How a nanobody meets a greasy, charge-edged patch on UPF0235 protein H0T89_05720

The site poses a mixed problem. Its middle is oily, built from aliphatic side chains on a strand and two helices, while acidic and basic residues stand around it. A binder must cover the oil without burying a stray charge, and still answer the charges at the rim. The target is the bacterial UPF0235 protein H0T89_05720, and the binder is a nanobody (VHH). Every structure and outcome here is a structure prediction model's output; no experiment has checked any of it.

Target sequence: MSASGRTCFKRGGDGAITVDILVQPRASRAQIGPLHDGRVKIAVTSPPVDGEANAAVIELVADALGVSKSAVQVVAGLSSRRKTLKISGITVTQLEELVT
Starting nanobody: QVQLVESGGGLVQAGGSLRLSCAASGISFSNYAMAWYRQDPGKQRALVARIFRKGVVLYDDSVKGRFTISRDNAKNTVHLQMNSLKPEDTAVYYCNAYKIPSNLNYWGQGTQVTVSS

A model of the two together, with the target as the first chain:
């Protein structure tokens, strides 16, 4: 198990973390994980409409982690299934343990 | 004191089913992510399935479509329905409760699942 140095989980200078994700819209059930090819898979039940997908991802992640929606932002890949989230209030180790 | 008690393990023929149960006490159950891990001899425990506070799930790819994790917050239990079992599913299965950001992490004692060919 090699948690440190993984490229999809990064600690930012402000104490928040970033995580690279792959979004699967129109899923039958919401899912977080597992890690595949350096990205955390996130399945949402919503259609693949960019704004709705981003909102669904934010809400799903915030609810699962027990942080506020404002603690979760999409900071890259706004129109792509390959996105990057910025998350406050948790550590890289905690997120890694939950999804791997 | 916190306790997680697993049940439902045993010996089953390949292609069969088992339902694992884990009863939790001493925690505010609905605030925990609950999971099943497995341990093979000589290896570290590996995540099989997790169910988060609001019902979001995570499955290891090797069990997708065959295993279903569920939780009952009223009874403080988590279950793993294991269908279409294969000999490679043979392992000790552990219940886990994990709460972040407070980093509270608890484990059960494990239950043996043995799948014969």
């Amino acid at each position: 198990m090699s948690a440190s140095g993984r490229t999809c989980f990064k600690r930012g200078g402000d104490g928040a973390i970033t995580v690279d994700i792959l979004v699967q819209p129109r899923a039958s059930r919401a899912q977080i994980g597992p890690l595949h090819d350096g990205r955390v898979k996130i399945a949402v039940t919503s259609p693949p409409v960019d704004g709705e997908a981003n909102a669904a991802v934010i809400e799903l992640v915030a609810d699962a982690l027990g942080v506020s929606k404002s603690a979760v932002q999409v900071v890259a890949g706004l129109s792509s299934r390959r996105k990057t989230l910025k998350i406050s209030g948790i550590t890289v180790t905690q997120l890694e343990e939950l999804v791997t | 004191q916190v306790q997680l008690v697993e049940s439902g393990g045993g010996l089953v023929q390949a292609g069969g089913s088992l339902r694992l149960s884990c009863a939790a006490s001493g925690i505010s159950f609905s605030n925990y992510a609950m999971a099943w891990y497995r341990q093979d001899p000589g290896k570290q425990r590996a995540l099989v399935a997790r169910i988060f506070r609001k019902g979001v799930v995570l499955y290891d790819d090797s069990v997708k479509g065959r295993f279903t994790i569920s939780r009952d917050n009223a009874k403080n239990t988590v279950h793993l329905q294991m269908n279409s079992l294969k000999p490679e599913d043979t392992a000790v299965y552990y219940c886990n409760a994990y709460k972040i950001p407070s980093n509270l992490n608890y484990w059960g004692q494990g239950t043996q699942v043995t799948v014969s060919s």

Binder numbers simply count along the chain shown. In the starting model, the binder's CDR2 does most of the work. F52 covers the target's I32, A64 and L98; V56 sits on A30, Q31, I32 and L60; L58 lies against I32, G33, P34 and V99. V57 pairs backbone to backbone with A30 and I32, K54 rests on D63, and the R50 side chain hydrogen-bonds to the backbone of E97 and L98. From CDR3, Y98 hydrogen-bonds to E97, and I100 covers L65, Q94 and L98. This design is the first incumbent.

What happens when the first candidate takes A33K in CDR1 and I100V in CDR3? It scores far below the incumbent, which stays. A33 only grazes the target's L98, whereas I100 is well packed. The model finds no convincing placement for the candidate, so its new contacts cannot be read. A likely reason is lysine's charge arriving beside oily L98, though the pair is not separated.

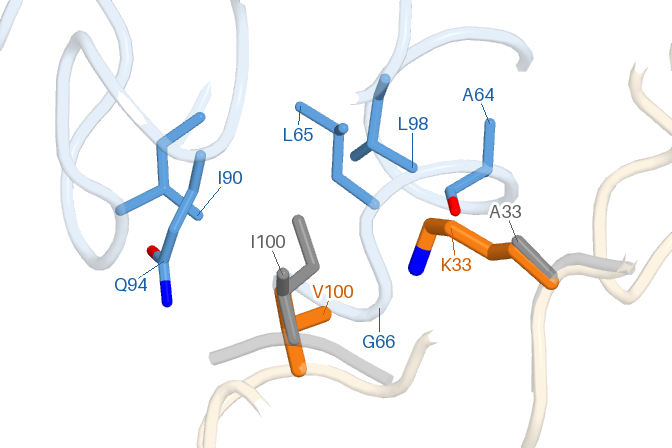
Close-up of A33K/I100V laid onto the earlier design's pose, with old side chains gray, new ones orange, and the target's A64, L65, G66, I90, Q94 and L98 blue. Throughout, dashed lines are the polar contacts of just the one model drawn; some don't hold up in repeat predictions, and the text doesn't count them.

How does K54S/L58K/Y98F fare, with two substitutions in CDR2 and one in CDR3? Far below the incumbent, so it is dropped. L58 is the residue lying on the target's I32, P34 and V99, and a charged lysine probably suits that surface badly. K54 and Y98 also give up groups that face D63 and E97. No reliable pose emerges to apportion the blame.

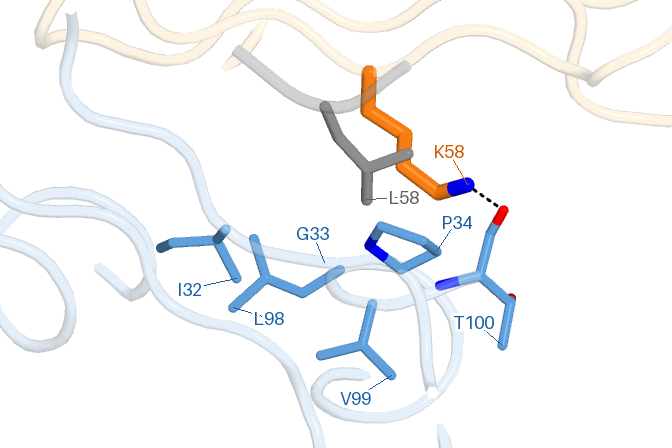
Close-up of L58K beside the target's I32, G33, P34, L98, V99 and T100.

Can CDR2 accept F52M/K54L/V56E? This candidate also scores far below the incumbent, which is retained. V56 nestles among the target's A30, I32 and L60, so glutamate would bring a negative charge into a mostly nonpolar pocket, the likeliest problem. Again the placement is too uncertain to show what each substitution does.

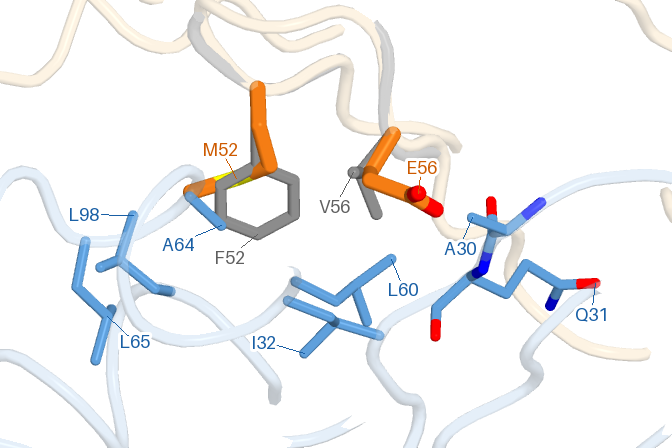
Close-up of F52M/V56E laid onto the earlier design's pose, near the target's A30, Q31, I32, L60, A64, L65 and L98.

Would larger side chains fill the site better, as in V56F in CDR2 with I100Y/N103Q in CDR3? The candidate scores far below the incumbent and is set aside. V56 and I100 already touch the target closely, at I32 and L60 and at L65 and L98 respectively, so the added bulk may simply not fit. N103 merely brushes Q94. The pose is unresolved.

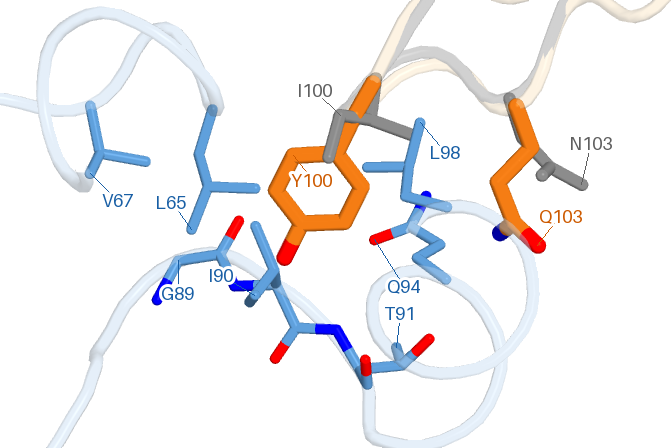
Close-up of I100Y/N103Q laid onto the earlier design's pose, near the target's L65, V67, G89, I90, T91, Q94 and L98.

What of F52W/G55Q/L58N, all in CDR2? It scores below the incumbent, a plain loss rather than a large one, and goes no further. G55 has no lasting contact with the target, but F52 and L58 both cover its oily surface. Asparagine's polarity is a probable poor match for I32, P34 and V99. The model does not settle on a pose.

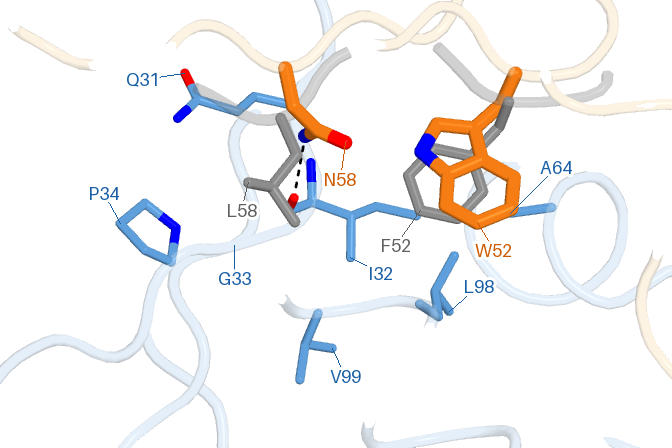
Close-up of F52W/L58N beside the target's Q31, I32, G33, P34, A64, L98 and V99.

Now S28N/A33P in CDR1 with I100V in CDR3: where does this candidate land? It scores above the incumbent and replaces it. P33 now packs against the target's L98, which A33 hardly reached, perhaps because proline offers more nonpolar surface. V100 keeps the contacts of I100, and N28 touches nothing steadily. Y98 trades its hydrogen bond with E97 for packing. The three substitutions share the credit.

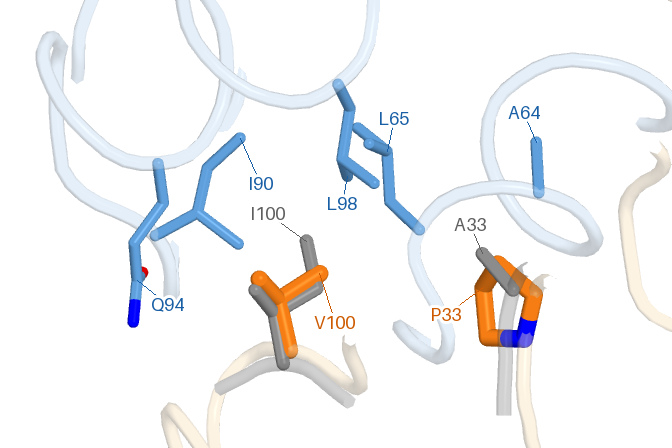
Close-up of A33P/I100V with the target's A64, L65, I90, Q94 and L98.

Does R53E/L58Q in CDR2 with Y98F in CDR3 improve on that? It scores far below the new incumbent, which stands. The R53 side chain hydrogen-bonds to the backbone of the target's D63; glutamate would place like charge near that acid, a plausible cause of trouble. L58Q also puts a polar group on the oily strand. No dependable pose separates these effects.

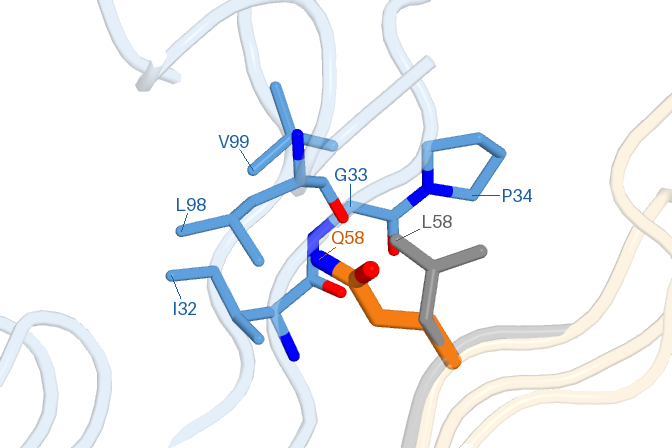
Close-up of L58Q laid onto the earlier design's pose, near the target's I32, G33, P34, L98 and V99.

How well does leucine replace phenylalanine, in F52L with the CDR3 substitution N103G? The candidate scores far below the incumbent and is discarded. F52 spans the target's I32, A64 and L98, and leucine, though still oily, is smaller and lacks the ring, so it may cover less. N103 has only slight contact with Q94. The modelled placement is not trustworthy.

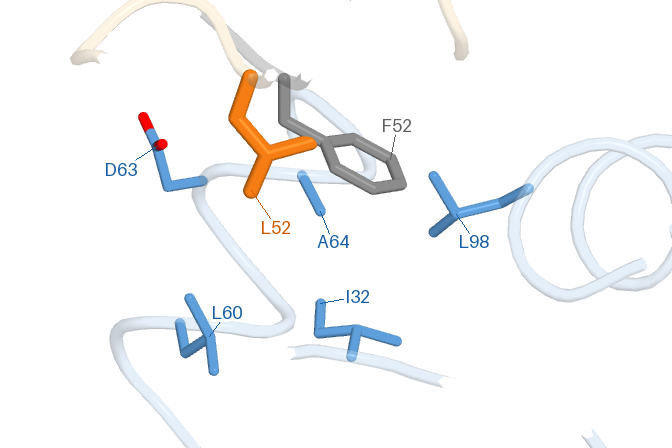
Close-up of F52L with the target's I32, L60, D63, A64 and L98.

What does G55N in CDR2 with Y98R/N103S in CDR3 do? It scores above the incumbent and takes its place. R98 keeps Y98's packing on the target's E97 and L98 and adds a salt bridge with E97, a sensible match of opposite charges. N55 and S103 make little or no contact. R53 and F52 also gain packing nearby, so R98 cannot claim the whole gain.

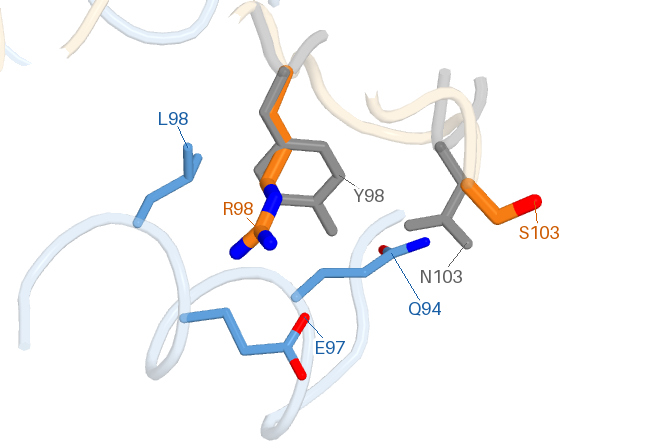
Close-up of Y98R/N103S with the target's Q94, E97 and L98.

Can CDR2 tolerate V56A/L58K? The candidate scores far below the incumbent, which remains. This time the pose is readable. A56 keeps A30 and I32 but loses the target's Q31, L60 and A64. K58 leaves I32, G33, P34 and V99 for T100, where it packs and hydrogen-bonds to the backbone. One polar contact probably does not repay so much lost nonpolar cover.

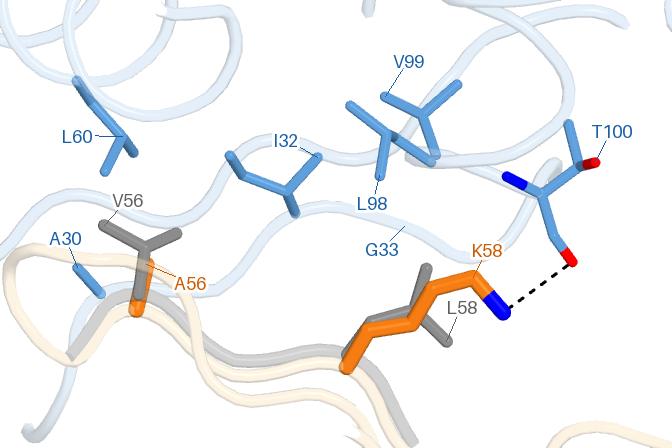
Close-up of V56A/L58K with the target's A30, I32, G33, L60, L98, V99 and T100.

And F52W/V57I/Y59H, also in CDR2? Far below the incumbent, so nothing is carried forward. F52 covers the target's I32, A64, L65 and L98, V57 pairs with the backbone of A30 and I32, and Y59 barely meets R29 and P34. Tryptophan's extra size may be too much at 52, but without a credible pose that stays a guess.

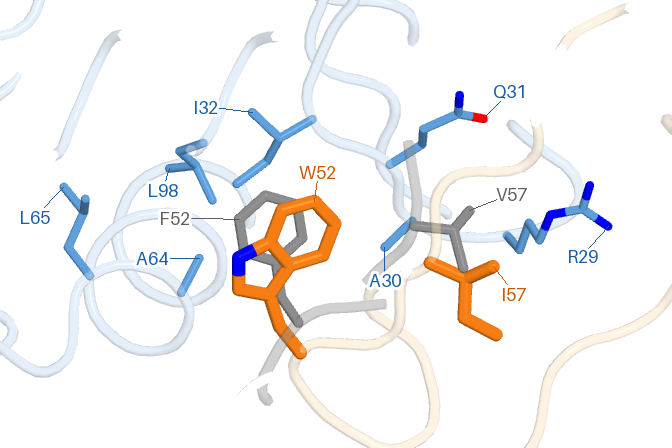
Close-up of F52W/V57I with the target's R29, A30, Q31, I32, A64, L65 and L98.

Would more polar contacts help, as with P33R in CDR1, F52Y in CDR2 and V100P in CDR3? The candidate scores far below the incumbent and is rejected, even though R33 and R50 form salt bridges with the target's E97 and R53 forms one with D63. The binder shifts; Y52 loses L65 and L98, and P100 only skims the helix. The new charge pairs apparently fail to offset the lost oily packing.

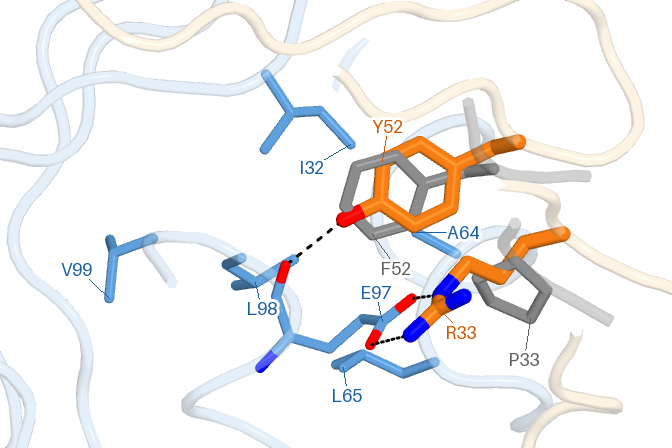
Close-up of P33R/F52Y with the target's I32, A64, L65, E97, L98 and V99.

Is V57I in CDR2 with S102G in CDR3 a gentle change? By score it is not: the candidate falls far below the incumbent, which holds. I57 keeps its backbone pairing with the target's A30 and I32 but loses packing on R29. G102 gains a backbone hydrogen bond to E97, while F52 lets go of L65. These modest shifts do not explain so large a drop.

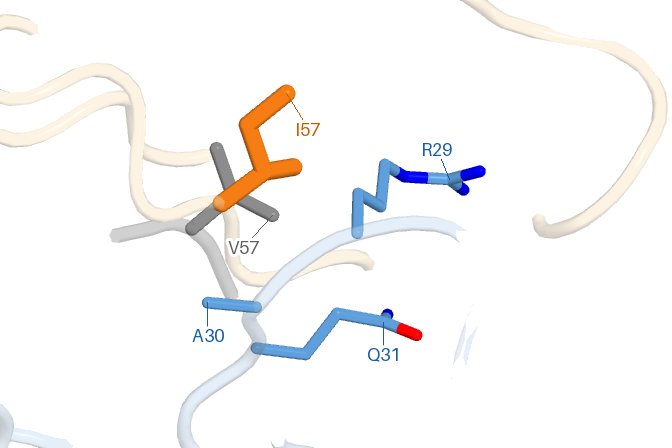
Close-up of V57I with the target's R29, A30 and Q31.

What follows from R53K/V56K in CDR2 and R98G in CDR3? A score far below the incumbent, which is kept. Lysine at 56 would set a charge among the target's I32, L60 and A64, probably a poor match. Glycine at 98 has no side chain to keep the salt bridge with E97. The pose is too doubtful to weigh one against the other.

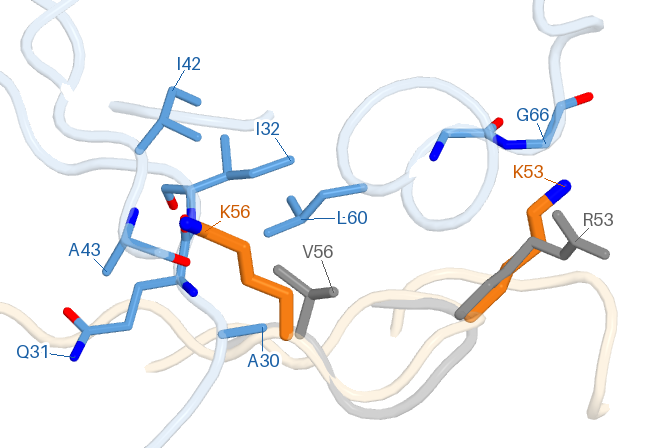
Close-up of R53K/V56K laid onto the earlier design's pose, near the target's A30, Q31, I32, I42, A43, L60, L65 and G66.

Does I51E/R53Q in CDR2 with V100Y in CDR3 do any better? It too scores far below the incumbent and is abandoned. I51 has no steady contact with the target, so the interface says little about that substitution. V100 fits against L65, I90, Q94 and L98, where tyrosine is probably too bulky. No firm pose confirms it.

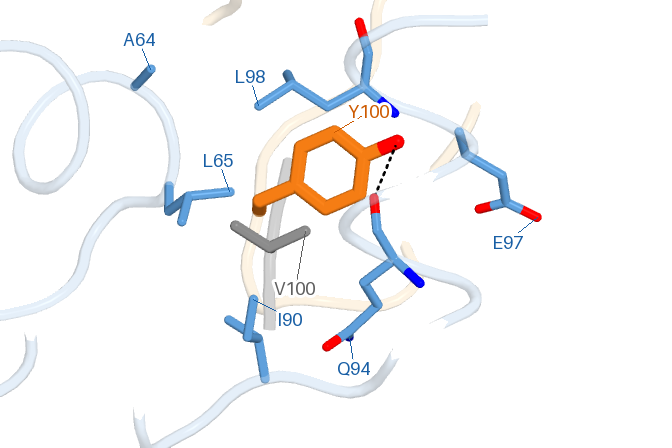
Close-up of V100Y with the target's A64, L65, I90, Q94, E97 and L98.

Finally, what does N55D/V56I do within CDR2? It scores above the incumbent and succeeds it. I56 keeps all of V56's contacts and adds the target's D63, plausibly because isoleucine is slightly larger yet still oily. At D55 the binder's backbone now hydrogen-bonds to R29. F52 loses L65 and R53 loses A64, evidently tolerable losses here. The two substitutions are not tested apart.

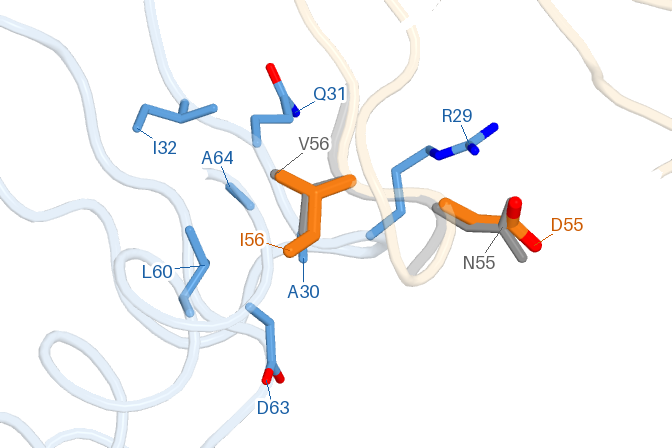
Close-up of N55D/V56I with the target's R29, A30, Q31, I32, L60, D63 and A64.

This candidate is the overall best, and it scores far above the starting design. It differs from the start by S28N/A33P/G55D/V56I/Y98R/I100V/N103S.

Best design: QVQLVESGGGLVQAGGSLRLSCAASGINFSNYPMAWYRQDPGKQRALVARIFRKDIVLYDDSVKGRFTISRDNAKNTVHLQMNSLKPEDTAVYYCNARKVPSSLNYWGQGTQVTVSS

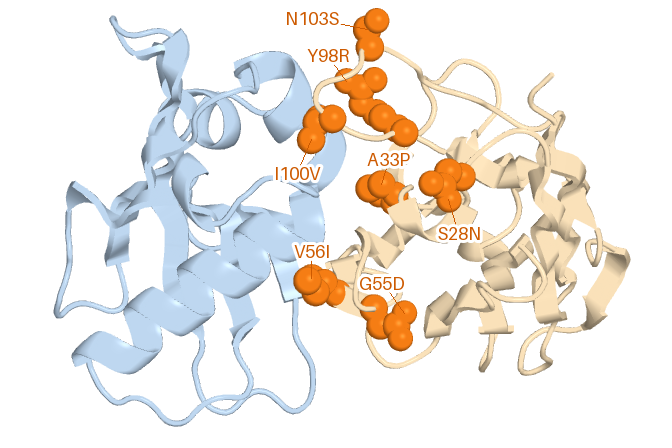
The whole final complex, with the target pale blue, the binder pale orange, and the side chains that differ from the start as orange spheres.

What, then, does this target want from a binder? The predictions favor an oily core with charges matched at its edge. At 58, keep leucine against I32, P34 and V99: lysine, asparagine and glutamine all appear in losing candidates. At 56, favor valine or isoleucine; alanine, phenylalanine and charged residues fare badly in company. Phenylalanine at 52 outlasts leucine, methionine, tyrosine and tryptophan. At 100, valine serves well, while tyrosine and proline appear only in losers. Proline at 33 suits L98 better than lysine or arginine seems to.

Around that core, arginine at 98 answers E97, lysine at 54 answers D63, and arginine at 53 holds the D63 backbone. R50, never varied, reaches the backbone of E97 and L98. Valine at 57 keeps the strand pairing, and isoleucine there loses both times, for reasons the contacts leave unclear. Avoid placing charge on the oily patch, overfilling it, or trading its cover for new salt bridges. Since nearly every lesson comes from combined substitutions, each is a lead to test singly, not a rule.